User: A tyrosine on one of the target's helices is touched by both helices of my 82-residue minibinder. The target is a protein of unknown function (DUF) from an unclassified Butyrivibrio.

Target: MHNYLRAIGFENFKSRDDIQQLIAMTVQQADSRSYVTKDGEKLLGEFCKDFADGIGICVCGEFNEQDKFLYDYYYPYVRGTRITTEEDITVSRHASRESYAGVCDDLRVGVTVIFYLQNMIPYIKVQNENRFPIRGTTLTMSALSLKGTIMMPIAKTDSDKNFAKKRTREREKLMHKARKGDETAMETLSIDDMDTYSALSKQIKTTDIYTLVDNYFMPHGVECDQYNVMGEIMECHEETNSLTGQTLEIMTINCNELIFDVCINKKDLLGEPMPGRRFKGTIWMQGFVNYPDA

Starting binder: SKEAKERLEVLKIYIKYKFRRLEFHLKSLLEEIEEKLEEDDDDDDSGKRLRRAYERLVKFIKNFEEEKTEVLKKLQKEIDEA

The predicted pose of the binder on its target:
């Protein structure tokens, strides 16, 4: 059983028979069917079925010489609703099967983001066409969670939040100039970054830094696609798993301008989600790569 | 208490995050300055100012790493005792 089945409302699907039925149903009743030939020999298939709007299961495998589908693996998904980043990605195959991890560097969170690739068939098609490197891709991130807590808003005004965003963007502009060799920009950045540290060091020494904890985005382990996050809820709504009747909460999270959707079983969420409140939890990050038409 | 321990764990994650972001910014800047210094072999006033900025930044990063380690060690001790 995939650990994250619970996040999309399949917590009671534990037996081998339960999983086999779910796999068979997904293949038979798929909402999306995709195929690609790999290495000129293998015909790979991906069958995805929604059990709520944009939430479901993908079953992946290959066809044998008799055109019979041979199941390999499945994964639960939630489709995101936003373009999370326009930065380039790198994709690598997992060691044991035809599934993929994506990697994206995004300066906003100061860490390389590793994600589970949701749409591998288009990736393999582009690879077969020798179209890499390709420009103009965008990435939609989404995540599943097994446990979360709703936090009240911090005591910062919208003006304070907008000021922080402006400062971040101004630093990005200075860094761009520094990359072009602007020595004045390099000196200014050096002074500004050292001043930022001095302010942070002073804040850490006070006893009331808890009122300043606003967001974070931190790897849950070494080289993994799971994260400990705290971010502001921009939008949220409920869905119902059409097979099990379990209630799911979908939240669009803003974490330092990294915007992604999180799906969690409502029973695993402590507190009431509302726009303006914050989500704190551990998430499994997924990504859907949007390829430009060309 | 359990609540106090949970608050300290959240604070630990937040402090690590803030340090990591700043560390990323400082190291990225250091790399840009190193590249510029390798391209420019002039000993003019501009090159001398940039070398001094580089030296200050290297020393600052070293002190920063030591302070980060100490802060996180103290915080972990508080968590273990809570």
């Amino acid at each position: 059983m995939h650990n994250y089945l619970r996040a999309i409302g399949f917590e009671n699907f534990k037996s081998r028979d339960d999983i086999q039925q779910l796999i068979a149903m997904t293949v038979q009743q798929a909402d999306s069917r995709s195929y690609v030939t790999k290495d000129g020999e293998k015909l790979l298939g991906e069958f995805c079925k929604d059990f709520a709007d944009g939430i479901g299961i993908c079953v992946c495998g290959e066809f044998n010489e008799q055109d019979k589908f041979l199941y390999d693996y499945y994964y639960p998904y939630v489709r995101g609703t936003r373009i999370t980043t326009e930065e380039d990605i790198t994709v690598s195959r997992h060691a044991s099967r035809e599934s993929y991890a994506g990697v994206c560097d995004d300066l906003r969170v100061g860490v390389t983001v590793i994600f589970y690739l949701q749409n591998m068939i288009p990736y393999i098609k582009v690879q077969n066409e020798n179209r890499f490197p390709i420009r103009g891709t965008t990435l939609t991130m989404s995540a599943l969670s097994l446990k979360g807590t709703i936090m009240m808003p911090i005591a910062k005004t919208d003006s304070d939040k907008n000021f922080a965003k402006k400062r971040t963007r101004e630093r990005e502009k200075l860094m761009h100039k520094a990359r072009k060799g602007d020595e004045t920009a390099m000196e200014t950045l050096s002074i500004d970054d050292m001043d930022t540290y001095s302010a942070l060091s002073k804040q850490i020494k006070t006893t009331d830094i808890y009122t300043l904890v606003d967001n974070y985005f931190m790897p849950h382990g070494v080289e993994c696609d799971q994260y400990n996050v705290m971010g502001e809820i921009m939008e949220c709504h409920e869905e119902t798993n059409s097979l099990t009747g379990q209630t799911l909460e979908i939240m669009t999270i803003n974490c330092n301008e990294l915007i992604f959707d999180v799906c969690i079983n409502k029973k695993d969420l402590l507190g009431e989600p509302m726009p303006g409140r914050r989500f704190k939890g551990t998430i499994w990050m997924q990504g859907f790569v949007n390829y430009p038409d060309a | 208490s359990k609540e106090a321990k949970e608050r300290l764990e959240v604070l630990k994650i937040y402090i690590k995050y803030k340090f990591r972001r700043l560390e990323f910014h400082l190291k990225s800047l250091l790399e840009e300055i190193e590249e510029k210094l390798e391209e420019d072999d002039d000993d003019d006033d501009s090159g001398k100012r940039l070398r001094r900025a580089y030296e200050r930044l290297v020393k600052f990063i070293k002190n920063f790493e030591e302070e980060k380690t100490e802060v996180l060690k103290k915080l972990q001790k508080e968590i273990d005792e809570a």

Model: That is Tyr197; every residue numbered above 100 here is the target's. All structures and outcomes come from comparing computed models, not from measurement.

User: The first step mutates the binder's glutamate 67 to aspartate. On helix 2, Glu67 rests against Tyr197 and hydrogen-bonds to it. Is this variant predicted to be the better binder?

Model: No, it is predicted comparable, so Glu67 stays. The shorter aspartate loses the packing but keeps the hydrogen bond, which may suffice.

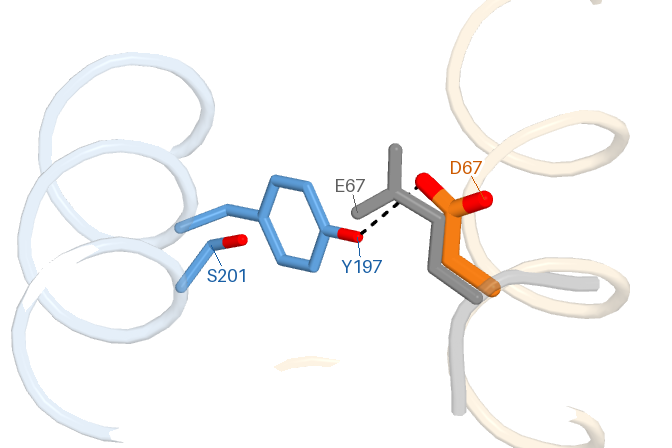
Glutamate 67 to aspartate, with the old side chain gray, the new one orange, and target residues Tyr197 and Ser201 blue. These views use one predicted model apiece and draw its polar contacts as dashes; the text counts only contacts that most of the models share.

User: Ile13, on helix 1, lies against the target's Tyr216 and Met218. Does isoleucine 13 to serine give a tighter or looser binder?

Model: Far looser, by prediction, and it is dropped. The binder cannot be placed reliably. Small, polar serine probably leaves this hydrophobic strand surface uncovered.

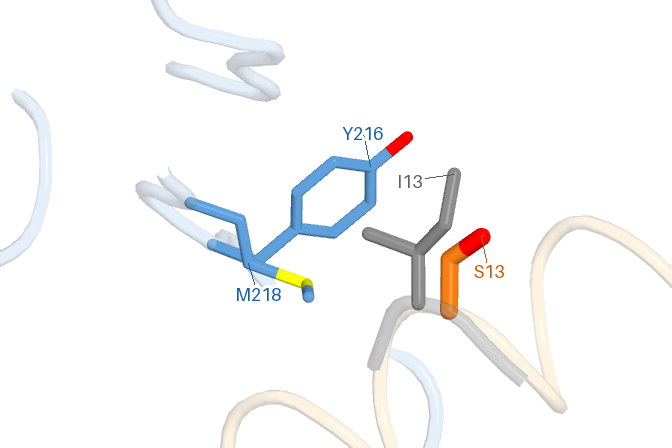
Isoleucine 13 to serine, beside target Tyr216 and Met218.

User: What happens to affinity with leucine 11 to valine, where helix 1 meets the target's Ile209 and Tyr210?

Model: Predicted affinity rises, making this the running best. Valine keeps both partners, while the binder's Val10 gains Val213 and Tyr14 gains Ile209. A shorter side chain may let the helix settle closer.

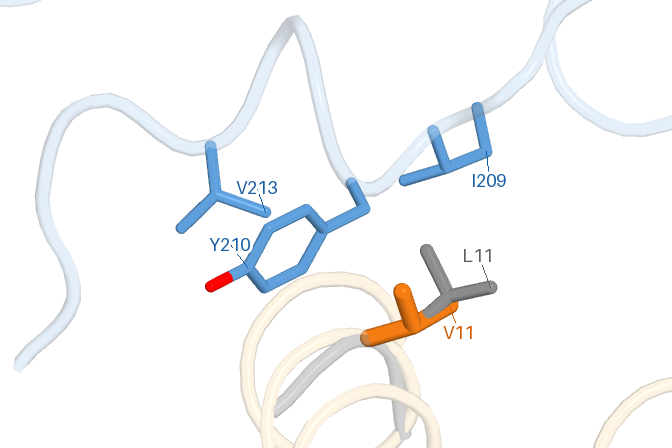
Leucine 11 to valine, with target Ile209, Tyr210 and Val213.

User: One step combines tyrosine 14 to threonine, isoleucine 15 to leucine and arginine 20 to lysine. Along helix 1, Tyr14 touches Ile209 and Val213, Ile15 touches Ile204, and Arg20 touches Val111 and Met218. Does this bind more tightly?

Model: No, predicted binding is much weaker, and all three are discarded. No dependable arrangement emerges. Losing the aromatic ring is a plausible cause, but no mutation is isolated.

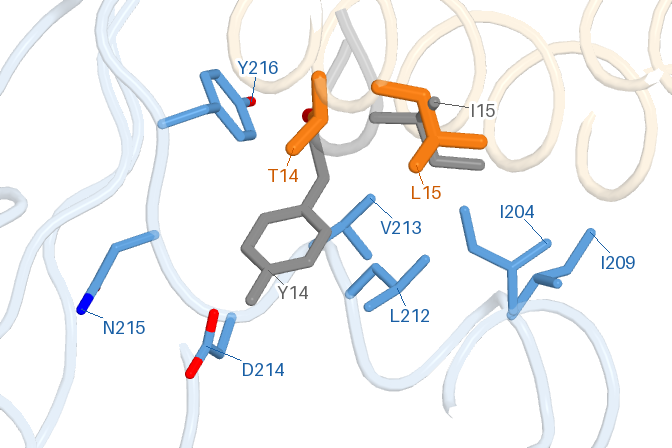
Tyrosine 14 to threonine and isoleucine 15 to leucine, near target Ile204, Ile209 and Val213.

User: Back at the Tyr216 and Met218 contact, is isoleucine 13 to leucine predicted to be better?

Model: No, comparable, so Ile13 remains. Leucine holds Tyr216 but not Met218, and the binder's Phe24 gains Asp105. Given the serine result, hydrophobic bulk seems to matter more than exact shape.

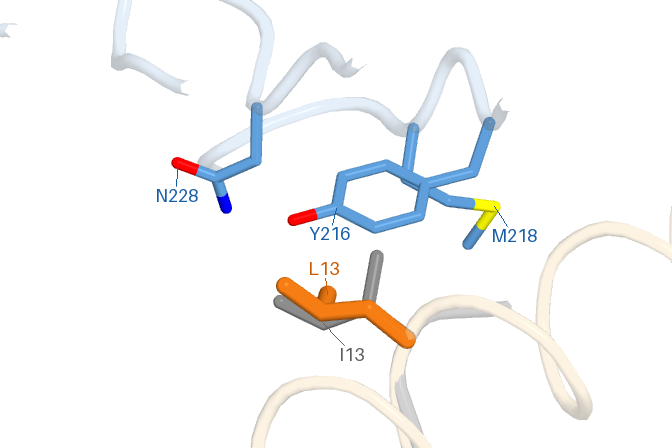
Isoleucine 13 to leucine, beside target Tyr216 and Met218.

User: Lys16, on helix 1, only grazes Met218. Is lysine 16 to asparagine tighter or looser?

Model: Neither; modelled affinity matches the running best, which keeps lysine. Asparagine settles against Met218, apparently adding little.

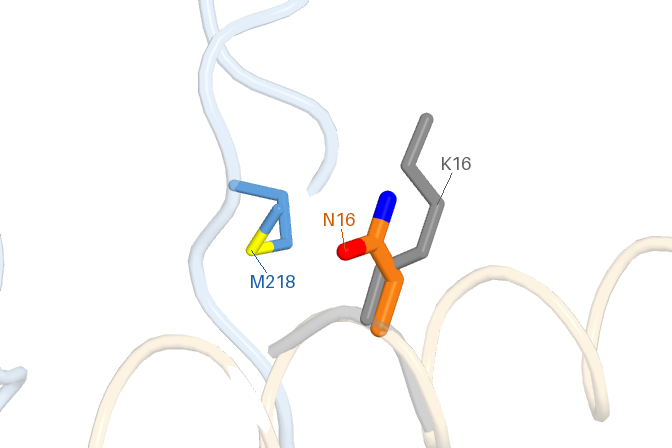
Lysine 16 to asparagine, beside target Met218.

User: Arg7, early in helix 1, leans on Tyr210. What does arginine 7 to methionine do to affinity?

Model: Computed affinity falls, so Arg7 stays. Methionine still meets Tyr210, as Leu8 now does, and Tyr14 trades Ile209 for Asp214 and Tyr216. Val10 loses Tyr210 and Ile15 loses Ile204, so the cost may lie in shifted packing nearby.

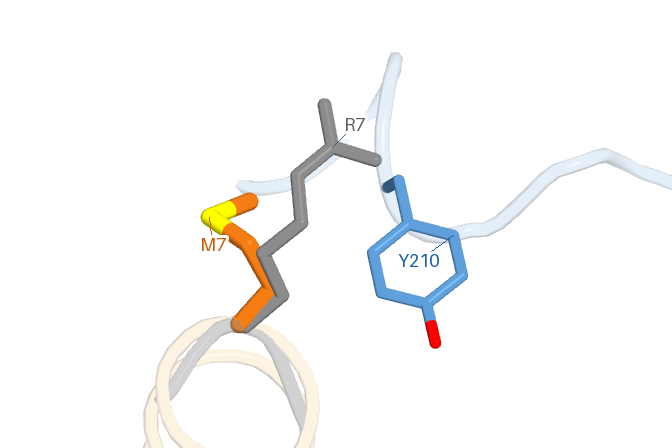
Arginine 7 to methionine, beside target Tyr210.

User: Ala53, on helix 2, has no consistent target contact. Does alanine 53 to leucine tighten binding?

Model: Yes, it is predicted to bind more tightly and is carried forward. Leucine reaches Glu187 and Ser190, probably filling space beside that target helix. The binder's Leu57 gains Ser190 and Phe24 gains Asp105, though Leu50 loses Met186.

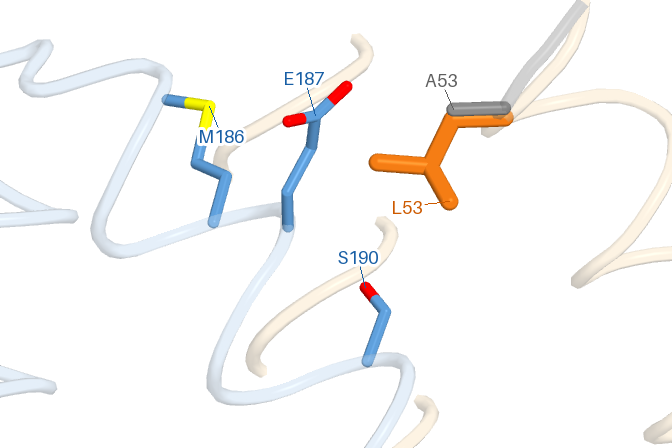
Alanine 53 to leucine, with target Met186, Glu187 and Ser190.

User: A turn along, Leu57 sits against Ser190 and Met194. Is leucine 57 to asparagine predicted to be better?

Model: Yes, predicted better, and it joins the running best. Asparagine hydrogen-bonds to Ser190, whose hydroxyl likely suits an amide better than a hydrocarbon. The binder's Leu53 moves from Ser190 to Met186, and Glu32 gains Met175.

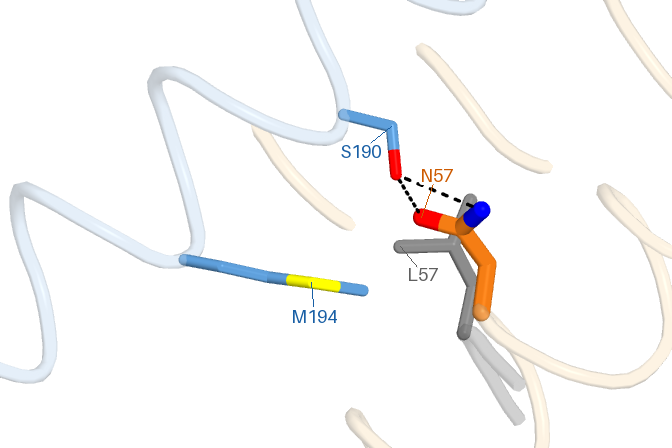
Leucine 57 to asparagine, with target Ser190 and Met194.

User: Phe60, on helix 2, covers Met194 and Tyr197. Is phenylalanine 60 to leucine tighter or looser?

Model: Neither, in the prediction, so Phe60 is retained. Leucine covers both, suggesting the ring is dispensable. The binder's Asn63 gains a backbone hydrogen bond with Tyr197, while Ile15 loses Ile204 and Leu22 loses Asp193.

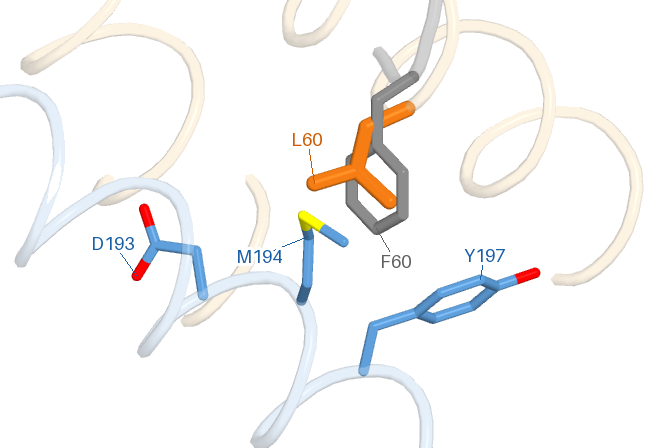
Phenylalanine 60 to leucine, with target Met194 and Tyr197.

User: What happens with arginine 7 to lysine, leucine 22 to phenylalanine and leucine 26 to tyrosine together? On helix 1, Arg7 touches Tyr210, both leucines touch Asp193, and Leu22 also meets Thr196 and Tyr197.

Model: Predicted affinity falls, and none is kept. Those contacts persist except Thr196, but Tyr17 loses Val109 and Glu32 loses Met175. The larger rings may crowd the target helix, though lysine could contribute too.

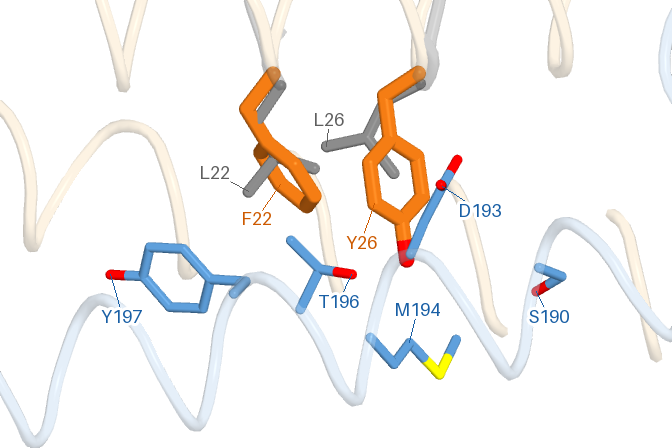
Leucine 22 to phenylalanine and leucine 26 to tyrosine, near target Asp193, Thr196 and Tyr197.

User: Arg21, on helix 1, hydrogen-bonds to the backbone of Arg108 in a target loop and lies along Val109 and Gly110. Does arginine 21 to lysine bind more tightly?

Model: No, predicted binding is essentially unchanged, and Arg21 stays. Lysine merely brushes the loop, Tyr17 loses packing with Val109 and Asn215, and His25 loses its bond to Leu107's backbone. The contacts do not explain this tolerance.

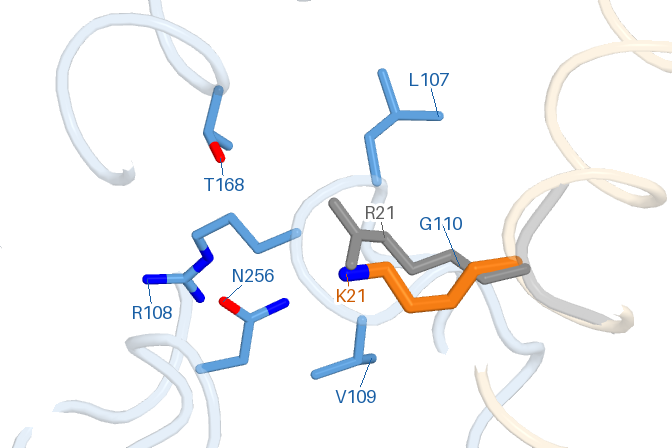
Arginine 21 to lysine, near target Arg108, Val109 and Gly110.

User: Glu67 now hydrogen-bonds to Ser201 as well as Tyr197. Is glutamate 67 to aspartate predicted to be better in this setting?

Model: No, comparable again, and glutamate remains. Aspartate keeps both bond and packing with Tyr197, so the lost Ser201 bond seems minor.

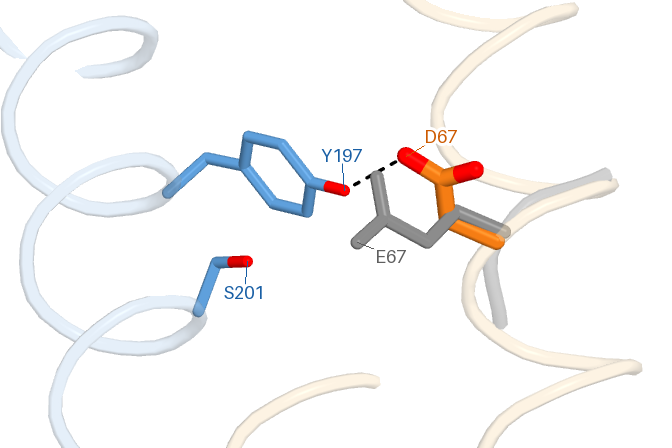
Glutamate 67 to aspartate, with target Tyr197 and Ser201.

User: Consider valine 11 to isoleucine, tyrosine 17 to serine and arginine 21 to lysine. Val11 touches Ile209 and Tyr210, and Arg21 holds the loop. Tyr17 spans Val109 and Asn215 through Met218, hydrogen-bonding to Asn215. Tighter or looser?

Model: Looser, as modelled, so the running best stands. Ile11 keeps only Tyr210, Ser17 only Tyr216 and Met218, and Lys21 only Gly110. Distant contacts shift too, including a new salt bridge from Glu32 to Arg179. Since Lys21 alone is tolerated, I suspect the lost ring, but Ile11 or the combination could be responsible.

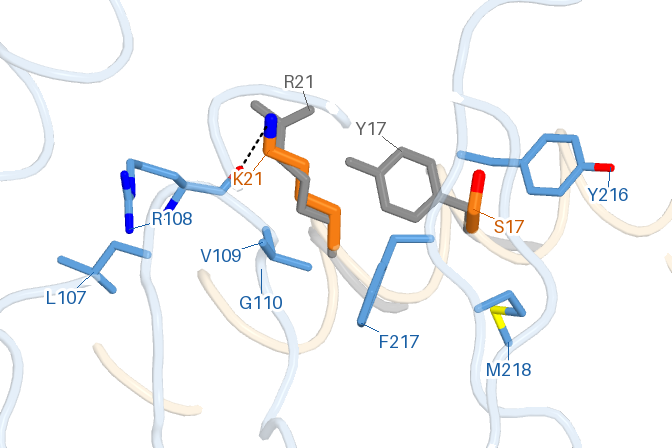
Tyrosine 17 to serine and arginine 21 to lysine, near target Val109, Gly110, Tyr216 and Met218.

User: How does affinity respond to lysine 18 to arginine, arginine 20 to asparagine and glutamate 32 to alanine? On helix 1, Lys18 touches Leu200, Arg20 touches Met218 and Pro219, and Glu32 touches Met175 and Arg179.

Model: Predicted affinity rises, and all three are adopted. Arg18 keeps Leu200, Asn20 skims Gly110 and Met218, and Ala32 nestles against Ala178 and Arg179. The binder's Lys16 gains Met218 and Ser28 gains Met175. Alanine may allow a closer approach, but the credit cannot be divided.

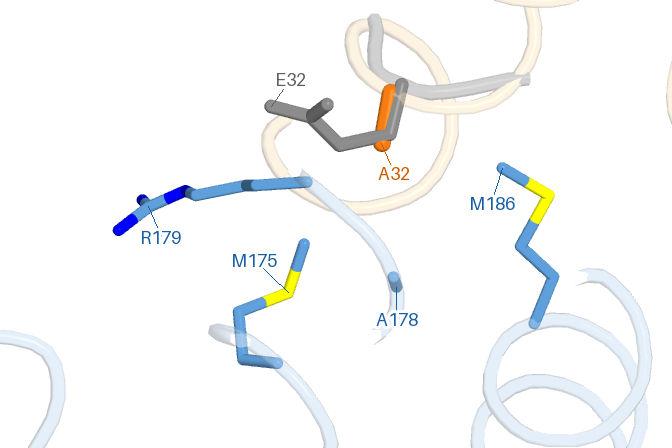
Glutamate 32 to alanine, with target Met175, Ala178 and Arg179.

User: Arg7 still leans on Tyr210. Does arginine 7 to methionine bind more tightly than this running best?

Model: No, predicted binding is about the same, so arginine stays. Methionine hardly reaches Tyr210, and Val10, Val11 and Ile15 lose contacts. Tyr14 gains Asp214 and Tyr216, and Arg18 hydrogen-bonds to Gln203. That bond may offset the penalty seen earlier.

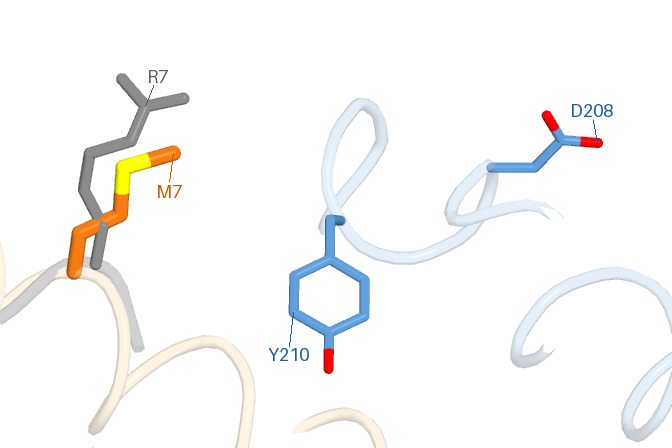
Arginine 7 to methionine, near target Asp208 and Tyr210.

User: Which design is best overall?

Model: The one carrying Val11, Arg18, Asn20, Ala32, Leu53 and Asn57, which is predicted to bind far better than the start.

Final binder: SKEAKERLEVVKIYIKYRFNRLEFHLKSLLEAIEEKLEEDDDDDDSGKRLRRLYERNVKFIKNFEEEKTEVLKKLQKEIDEA

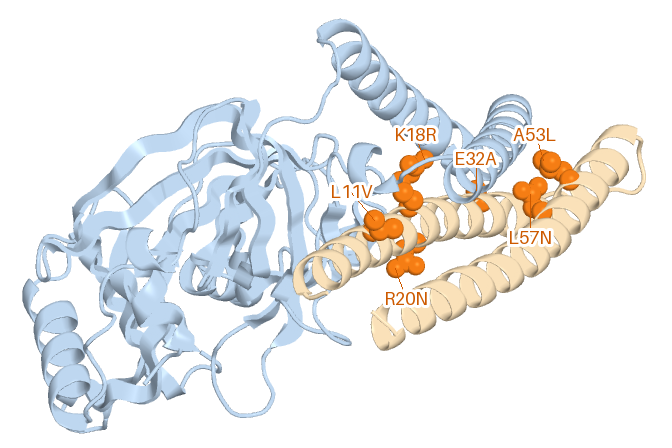
The final complex, with the target pale blue, the binder pale orange, and side chains that differ from the start as orange spheres.

User: What does this target want from a binder?

Model: The predictions favor a largely hydrophobic face on helix 1: compact valine at 11 against Ile209 and Tyr210, isoleucine or leucine at 13 against Tyr216, and probably tyrosines at 14 and 17. On helix 2, they favor leucine at 53 beside Met186 and Glu187, and asparagine at 57 bonding to Ser190. Around Tyr197, they accept phenylalanine or leucine at 60 and either acidic residue at 67. Arg18, Asn20 and Ala32 are favored as a set.

They argue against serine at 13 and, less certainly because those mutations come in groups, small polar residues at 14 and 17 or aromatic rings at 22 and 26. Methionine at 7 at best matches arginine.